# Mutating a minibinder against the Protein UXT homolog

The target is the Protein UXT homolog from Dictyosteliaceae.

Target sequence: MVSHSHSHTHQNQKDIEKEKLLKERLDSIKYYETFINETLNVDLNKSIEDREKVLENLENYLELKSNIELLIENKMDSMKTMINLGSECYVKARVQDTSYIYVDIGLGIHVKYTLEEAIKFINEKETFLNKTVENQTKKINQIKTKIDLIQNGLKELKHLE

Starting binder: SEEQVQKFMEILDAVPAGESNAEIKKKALELAQEMAGSASEEDREELERLMEDDDTSNENVTQASNLVRRMLAAA

Here is the predicted structure of the unmutated complex.
Amino acid sequence: MVSHSHSHTHQNQKDIEKEKLLKERLDSIKYYETFINETLNVDLNKSIEDREKVLENLENYLELKSNIELLIENKMDSMKTMINLGSECYVKARVQDTSYIYVDIGLGIHVKYTLEEAIKFINEKETFLNKTVENQTKKINQIKTKIDLIQNGLKELKHLE
Amino acid sequence: SEEQVQKFMEILDAVPAGESNAEIKKKALELAQEMAGSASEEDREELERLMEDDDTSNENVTQASNLVRRMLAAA
Repeated sequence: MVSHSHSHTHQNQKDIEKEKLLKERLDSIKYYETFINETLNVDLNKSIEDREKVLENLENYLELKSNIELLIENKMDSMKTMINLGSECYVKARVQDTSYIYVDIGLGIHVKYTLEEAIKFINEKETFLNKTVENQTKKINQIKTKIDLIQNGLKELKHLE
Repeated sequence: SEEQVQKFMEILDAVPAGESNAEIKKKALELAQEMAGSASEEDREELERLMEDDDTSNENVTQASNLVRRMLAAA
């Protein structure tokens, strides 16, 4: 009895250890999948949405800049109608030489600029917004790298089983 | 081997643990060195290149992790 019990106990202990290790691996796989779906993908989507908002803002400023440059080039001194230069700005031109526009500088605050002041502001804003987009892209790429590392690792872990 | 799989899982665990790219790359290269003896010449050359490179960019960390995964699949 003792020798048979000792032999069977040794084999059962190995089986229990293998079962525990397999369960730990399966639990880890579930954890990694949950981490991707509930943390990384959520953070990625939020970061992409944030960058899209900044890119839209940048596009609006660049459109405004293009319209201001056209006004300067065409000598709009005698313009007699209100011109919509974009969602950020309107020009009401009558003649005598006033070249001012109101520019949304953020938070709904509008500042009165000459056309050249507006271009200078837009150039500065473009530099700032491009740097913001660059930093957001770095964050997005970091999240994508984490997702790729875990997804490819999961494929290998499941295949090795 | 089962020990190599466990070390691979430790590399994956480093991501939710918030470890830096440098820490993740170090773990990946240490495991790749353990498997280098059975690795292809191509993979050993890649390991040498990654070990000499001080870069810890996202691309570099991904390359190190992919090297480990290829070596593990071949084992």

All structures and binding effects here are computed, and only experiments could confirm them.

## Round 1: M9Y+S65K

Keep, cut, or indifferent on M9Y+S65K? Cut; predicted binding is far worse than for the parent, the best design so far.

In the binder's first helix, M9 packs against target R25 and L157, and its backbone hydrogen-bonds to target Y32. Binder S65, in the fourth helix, grazes target L149. The variant has no reliable placement, perhaps because a rigid ring fits less easily than flexible methionine, or because lysine crowds a nonpolar patch.

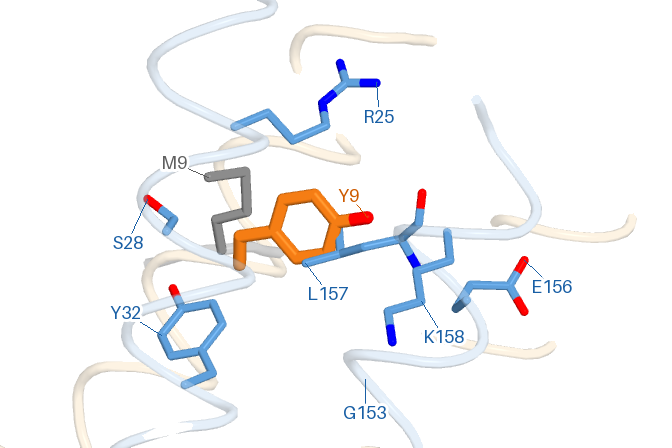
M9Y laid onto the parent's pose near target R25, Y32 and L157, with the old side chain gray, the new one orange and target residues blue. Throughout, dashed lines are the polar contacts of just the one model drawn; the discussion ignores those that don't recur across predictions.

## Round 2: T62G+R69Y

What's the binding verdict on T62G+R69Y? Unfavorable: weaker predicted binding.

Both sit in the binder's fourth helix. Tyrosine keeps arginine's packing on target N152 and E156, adds G153 and hydrogen-bonds to the backbone of L149. Glycine gives up threonine's light touch on target T145 and L149. The added contacts may not repay the loss of a positive charge beside E156, or glycine may weaken the helix.

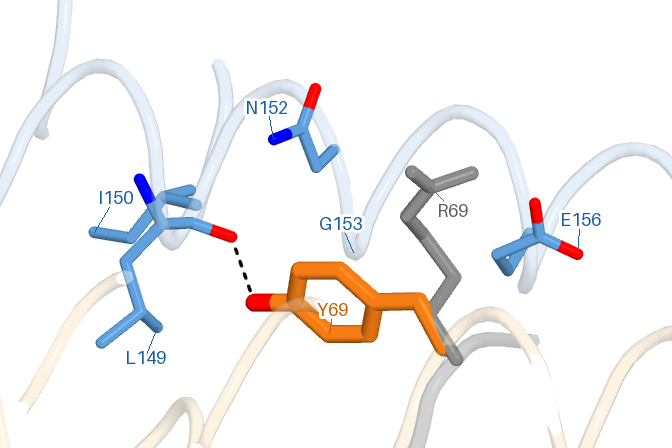
R69Y beside target L149, N152, G153 and E156.

## Round 3: N58H+A73N

Might N58H+A73N make this a weaker binder? Yes, far weaker in the prediction.

Binder N58 rests on target Q142 and T145, while binder A73 only brushes target E156. The variant cannot be placed with confidence. Histidine may fit the polar patch less well than asparagine, but the mutations cannot be judged separately.

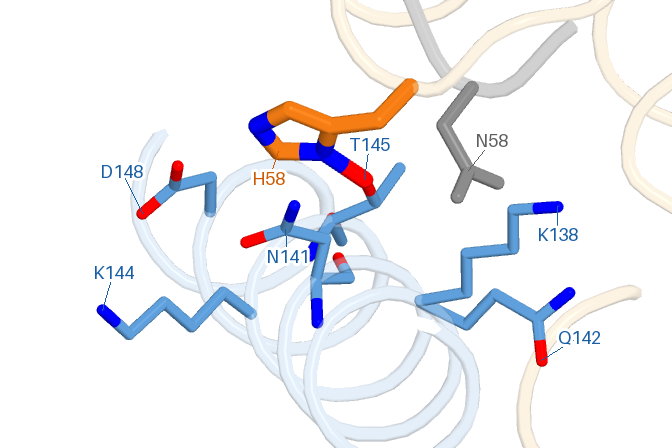
N58H near target Q142 and T145.

## Round 4: E2L+D13I+S65L

Does E2L+D13I+S65L give better affinity than the parent has? No, much poorer predicted affinity.

Binder E2 packs on target L21 and forms a salt bridge with R25, and binder D13 hydrogen-bonds to target Y32. Leucine and isoleucine side chains can make neither bond, which may explain why no dependable pose emerges. S65L also adds bulk near target L149.

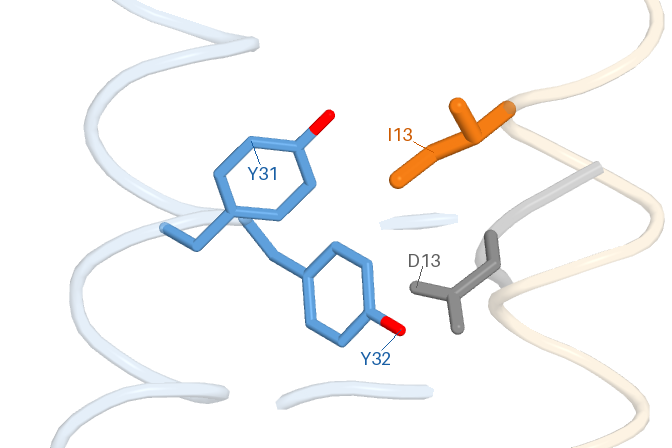
D13I next to target Y31 and Y32.

## Round 5: V15I+N58D+N66Q

How would you characterise the outcome of V15I+N58D+N66Q? Modelled binding is impaired.

Isoleucine preserves valine's packing on target K146 and I150 and also reaches L149. Aspartate still lies against target Q142 and T145, while glutamine loses a faint contact with target N152. These contacts do not explain the decline, though the new charge at binder position 58 is one suspect.

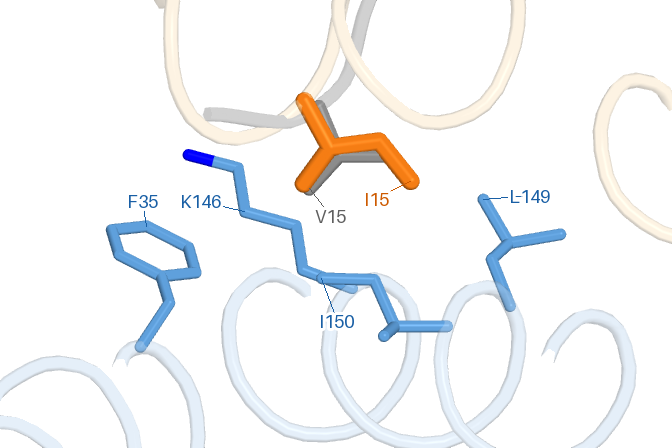
V15I among target K146, L149 and I150.

## Round 6: Q6V+L12E+A73V

Could Q6V+L12E+A73V cost the binder some grip? Yes, the predicted grip loosens greatly.

Binder L12 packs on target Y32 and G153, whereas binder Q6 and A73 merely skim the target. The variant's position is uncertain. Burying glutamate's charge on a nonpolar surface is the likeliest cause.

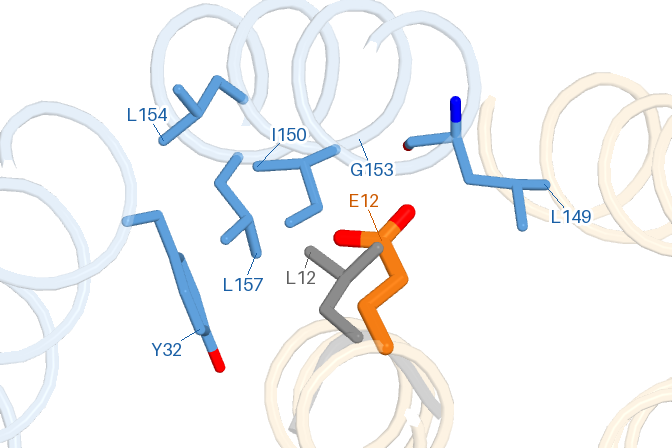
L12E laid onto the parent's pose near target Y32, G153 and L157.

## Round 7: L12V+N58K

What's your call on L12V+N58K? Cut; computed binding worsens sharply.

The binder shifts. Valine keeps target Y32 but trades G153 for L149 and I150. Lysine leaves target Q142, packs on K144 and T145, and forms a salt bridge with D148. Meanwhile, binder M9 loses target R25 and its hydrogen bond to Y32. The new salt bridge apparently cannot compensate, and valine may be too short to preserve the original fit.

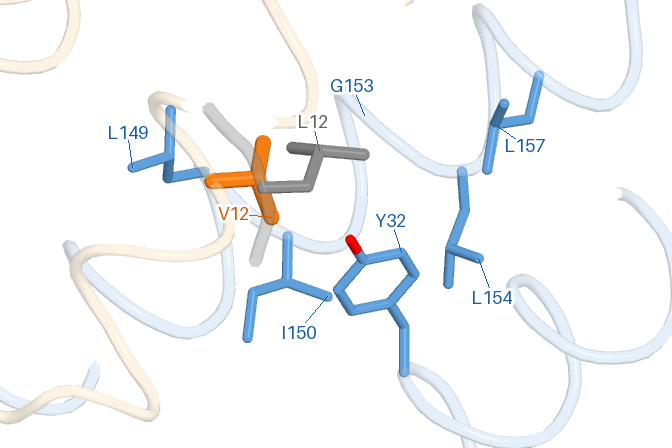
L12V near target Y32, L149, I150 and G153.

## Round 8: F8L+D13S+T62S

What's the verdict on F8L+D13S+T62S? Indifferent: no real change in predicted binding, so the parent stays.

Leucine retains phenylalanine's packing on target G153 and L157 and adds E156. Binder S13 hydrogen-bonds to target Y32 through its backbone, and S62 still grazes target T145. Binder M9 exchanges target R25 for S28 and loses its bond to Y32. Gains and losses seem to balance, suggesting that neither the ring at 8 nor the charge at 13 is essential.

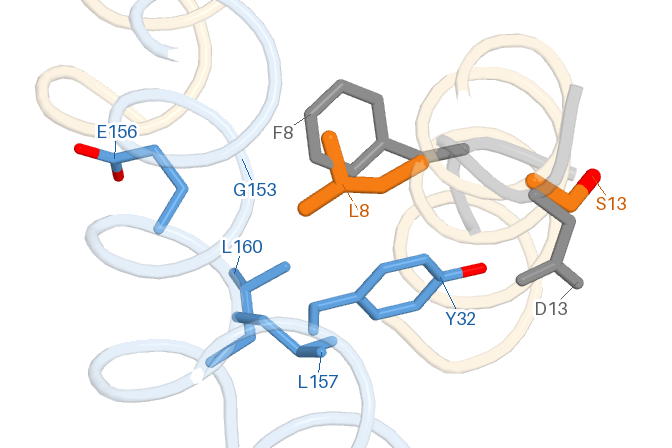
F8L+D13S with target Y32, G153, E156 and L157.

## Round 9: E2V+Q6D+A73E

Can you tell me whether E2V+Q6D+A73E weakens the binder? Yes, it is expected to bind much more weakly.

Valine cannot keep binder E2's salt bridge to target R25. Aspartate puts a charge near target L21, and glutamate puts one near the like-charged target E156. Any of these could account for the unresolved pose.

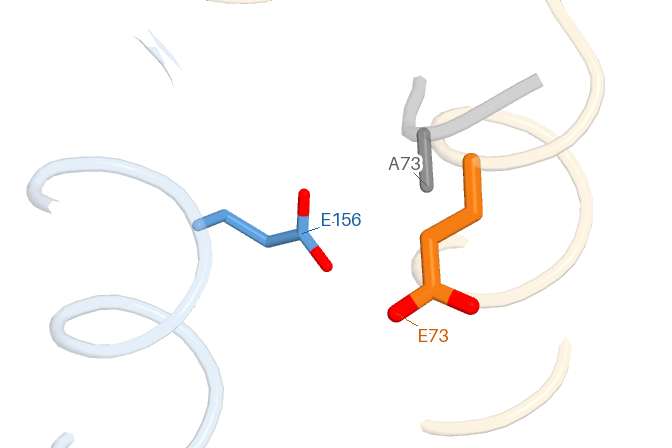
A73E beside target E156.

## Round 10: V15F+N58D

Does V15F+N58D improve on the parent's affinity? No, computed affinity is far poorer.

Binder V15 fits against target K146 and I150, and N58 against target Q142 and T145. The variant finds no convincing arrangement. Since N58D still allows a pose in round 5, suspicion falls on phenylalanine being too bulky for this site.

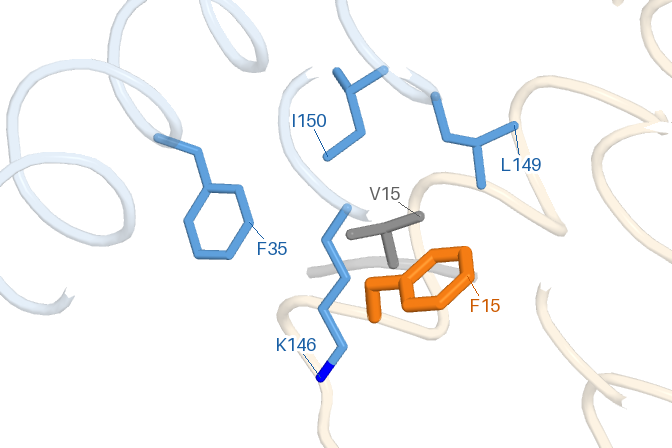
V15F among target F35, K146, L149 and I150.

## Round 11: E2Q+L12N+T62S

How does binding fare with E2Q+L12N+T62S? It is severely impaired in the prediction.

Glutamine removes the charge that pairs with target R25, and asparagine puts a shorter, polar group where leucine covers target Y32 and G153. No trustworthy pose results. T62S is tolerated in round 8, so the other mutations are likelier causes.

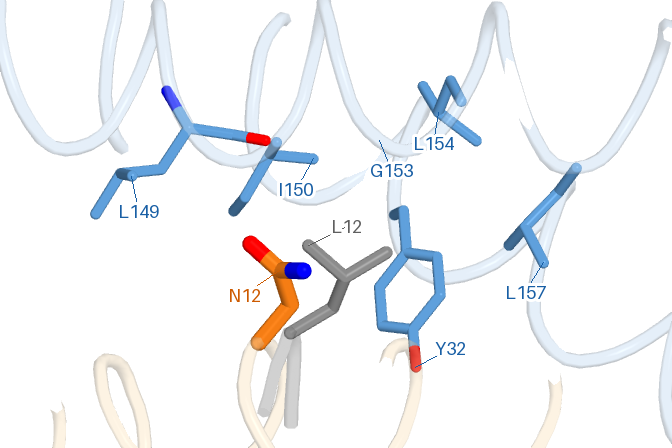
L12N laid onto the parent's pose near target Y32, I150 and G153.

## Round 12: V15I+A73S

Could V15I+A73S loosen the binder's hold? No, the predicted grip tightens, and this variant becomes the parent.

As in round 5, isoleucine adds target L149 to the packing on K146 and I150. Binder position 73 goes from brushing target E156 to making a backbone hydrogen bond with it. A little more nonpolar bulk at 15 plausibly fills spare room, but either mutation could supply the gain.

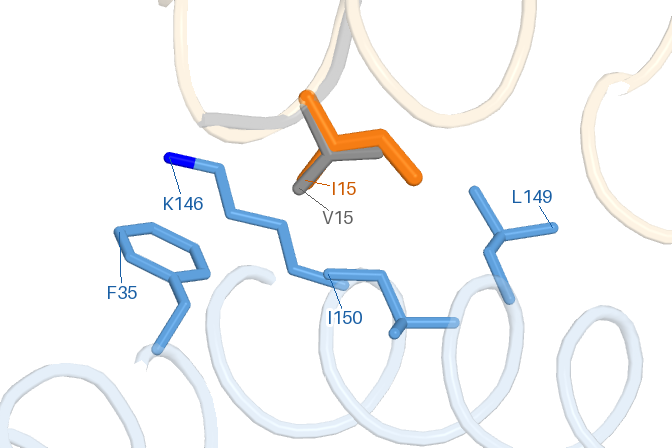
V15I against target K146, L149 and I150.

## Round 13: E2I+F8W

Keep, cut, or indifferent on E2I+F8W? Cut; predicted binding falls steeply.

Isoleucine cannot form the salt bridge to target R25. In this parent, binder F8 lies over target G153, E156 and L157. Glycine's lack of a side chain lets the helices approach closely, so tryptophan may be too large here. The variant's placement is unreliable.

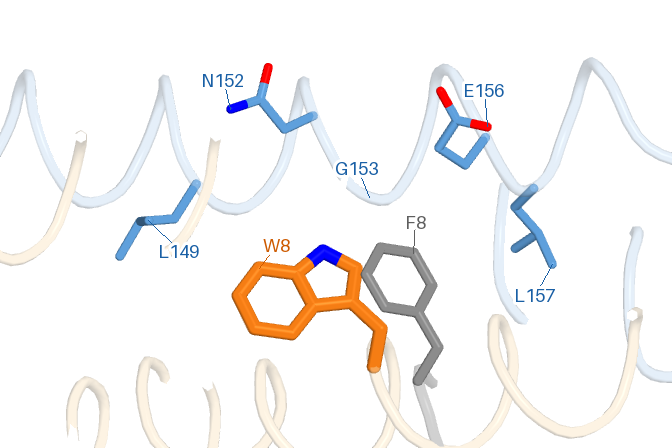
F8W over target G153, E156 and L157.

## Round 14: D13E+I15L

What's the binding verdict on D13E+I15L? Unfavorable: much weaker modelled binding.

Both substitutions look conservative, yet no clear pose remains. Glutamate may be too long to reproduce aspartate's hydrogen bond to target Y32. Leucine branches farther from the backbone than isoleucine and may fit target K146, L149 and I150 poorly.

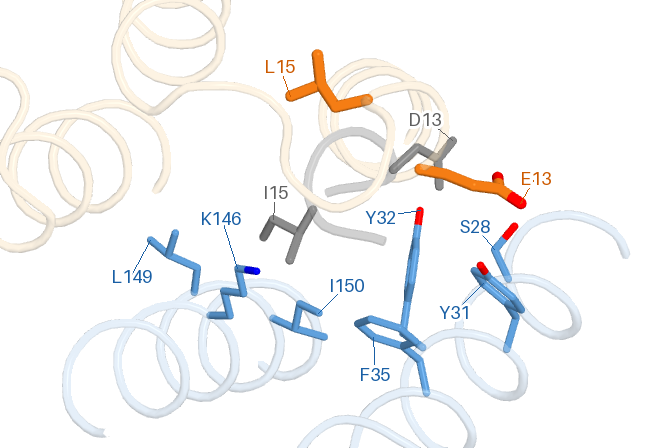
D13E+I15L laid onto the parent's pose near target Y32, K146, L149 and I150.

## Round 15: M9F+L12K+L72E

Might M9F+L12K+L72E make for a weaker binder? Yes, a far weaker one by prediction.

Phenylalanine stiffens the side chain that meets target R25 and L157. Lysine brings charge to leucine's place against target Y32, G153 and L157. Glutamate replaces a leucine lightly touching target E156 and L160, risking repulsion. With no credible pose, the blame cannot be divided.

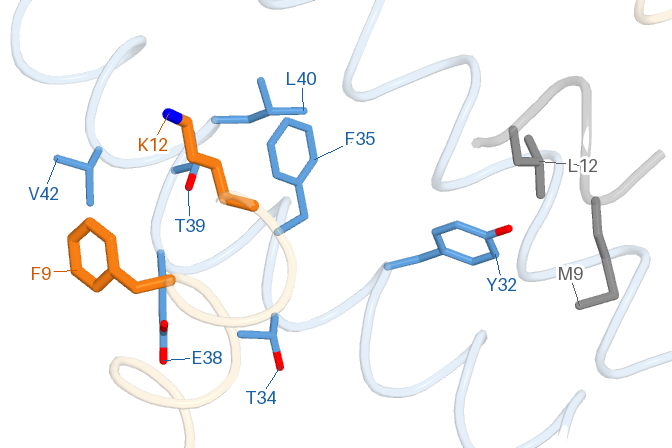
M9F+L12K laid onto the parent's pose, with target Y32, F35, E38 and T39.

## Round 16: M9Y+N58D

Does M9Y+N58D offer better affinity than the parent? No, expected affinity is much poorer.

Binder M9's contacts with target R25, Y32 and L157, and N58's with target Q142 and T145, give way to an uncertain placement. Every variant carrying either mutation fares worse, hinting that a ring at 9, a charge at 58, or both are unwelcome.

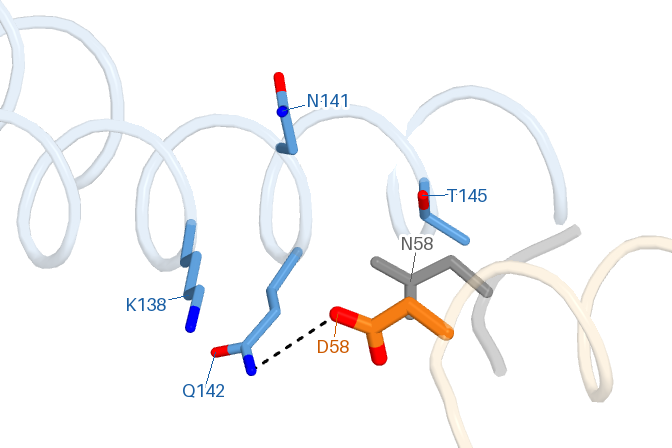
N58D near target Q142 and T145.

## Round 17: N58A+R69K

How would you describe the effect of N58A+R69K? Computed binding is heavily impaired.

In the parent, binder R69 packs on target N152 and E156 and hydrogen-bonds to the backbone of N152. Lysine keeps the charge but lacks arginine's broad, flat bonding group, while alanine offers target Q142 and T145 less surface. Either loss might leave the pose as ill-defined as it is.

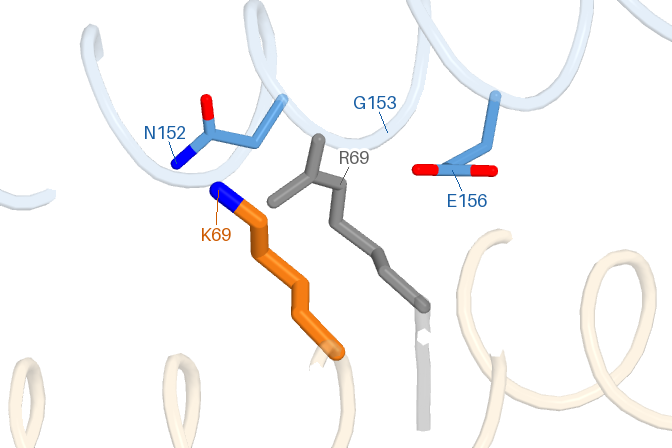
R69K beside target N152, G153 and E156.

## Round 18: M9L+P16E+R69E

Could M9L+P16E+R69E cost the binder some grip? Yes, the modelled grip slackens drastically.

Leucine is shorter and more branched than the methionine meeting target R25 and L157. One glutamate replaces the proline lying on target Y31 and F35, and the other reverses the charge beside target E156. Those acidic groups are plausible reasons that no firm pose appears.

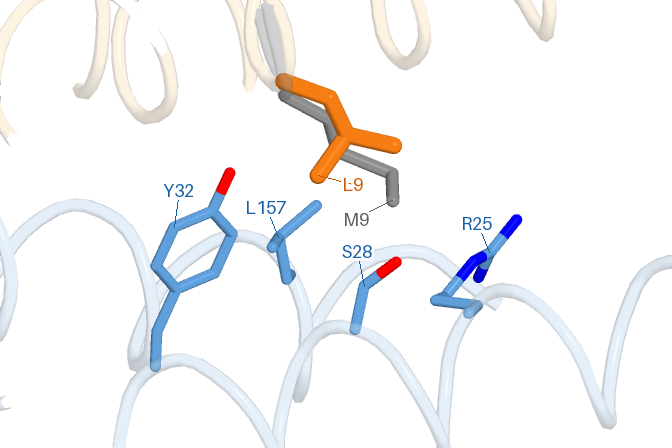
M9L near target R25, Y32 and L157.

## Round 19: Q4Y+P16V+M71I

What's your call on Q4Y+P16V+M71I? Keep; predicted binding improves, and all three mutations are carried forward.

Valine holds proline's contacts with target Y31 and F35 and adds Y32, so a compact nonpolar group seems to suit this aromatic patch. Binder positions 4 and 71 make no lasting target contact before or after, though they could affect the binder's fold. The gain comes despite binder S73 losing its hydrogen bond to target E156, and P16V cannot be credited alone.

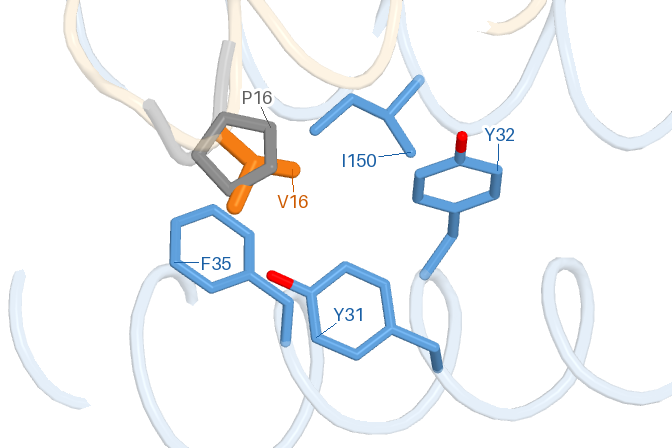
P16V against target Y31, Y32 and F35.

## What this target wants from a binder

The best design is that of round 19, which carries Q4Y+V15I+P16V+M71I+A73S. It has a confidently modelled interface and is predicted to bind far better than the starting binder.

Final binder: SEEYVQKFMEILDAIVAGESNAEIKKKALELAQEMAGSASEEDREELERLMEDDDTSNENVTQASNLVRRILSAA

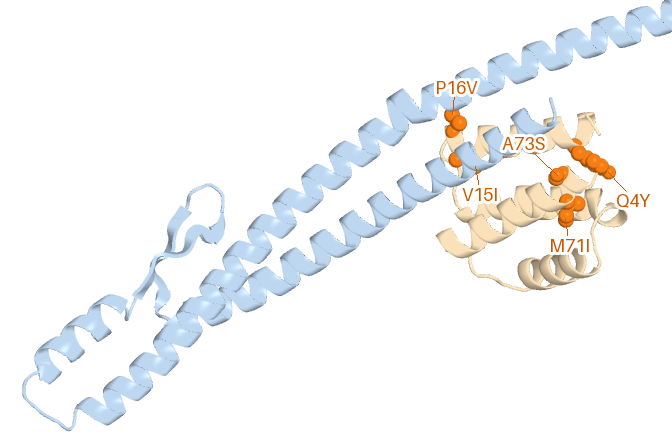
The final complex, with the target pale blue, the binder pale orange and side chains that differ from the start as orange spheres.

The predictions favor a closely fitted nonpolar face on the binder's first helix. That means phenylalanine or perhaps leucine at 8 and methionine at 9, both against target L157, and leucine at 12 against target Y32 and G153. Isoleucine at 15 meets target K146, L149 and I150, and valine at 16 meets target Y31, Y32 and F35.

Around this core, they favor retaining the polar partners: binder E2 with target R25, a short polar residue at 13 with target Y32, binder N58 with target Q142 and T145, and binder R69 with target N152. In the final model, binder N21 also hydrogen-bonds to target Q142, and binder L72 packs on target L160.

The predictions disfavor shortening or adding polarity at binder position 12, rings at 9 or 15, tryptophan at 8, removing the charge at 2, and placing acids near target E156. Because every round combines mutations, these preferences for individual positions remain inferences.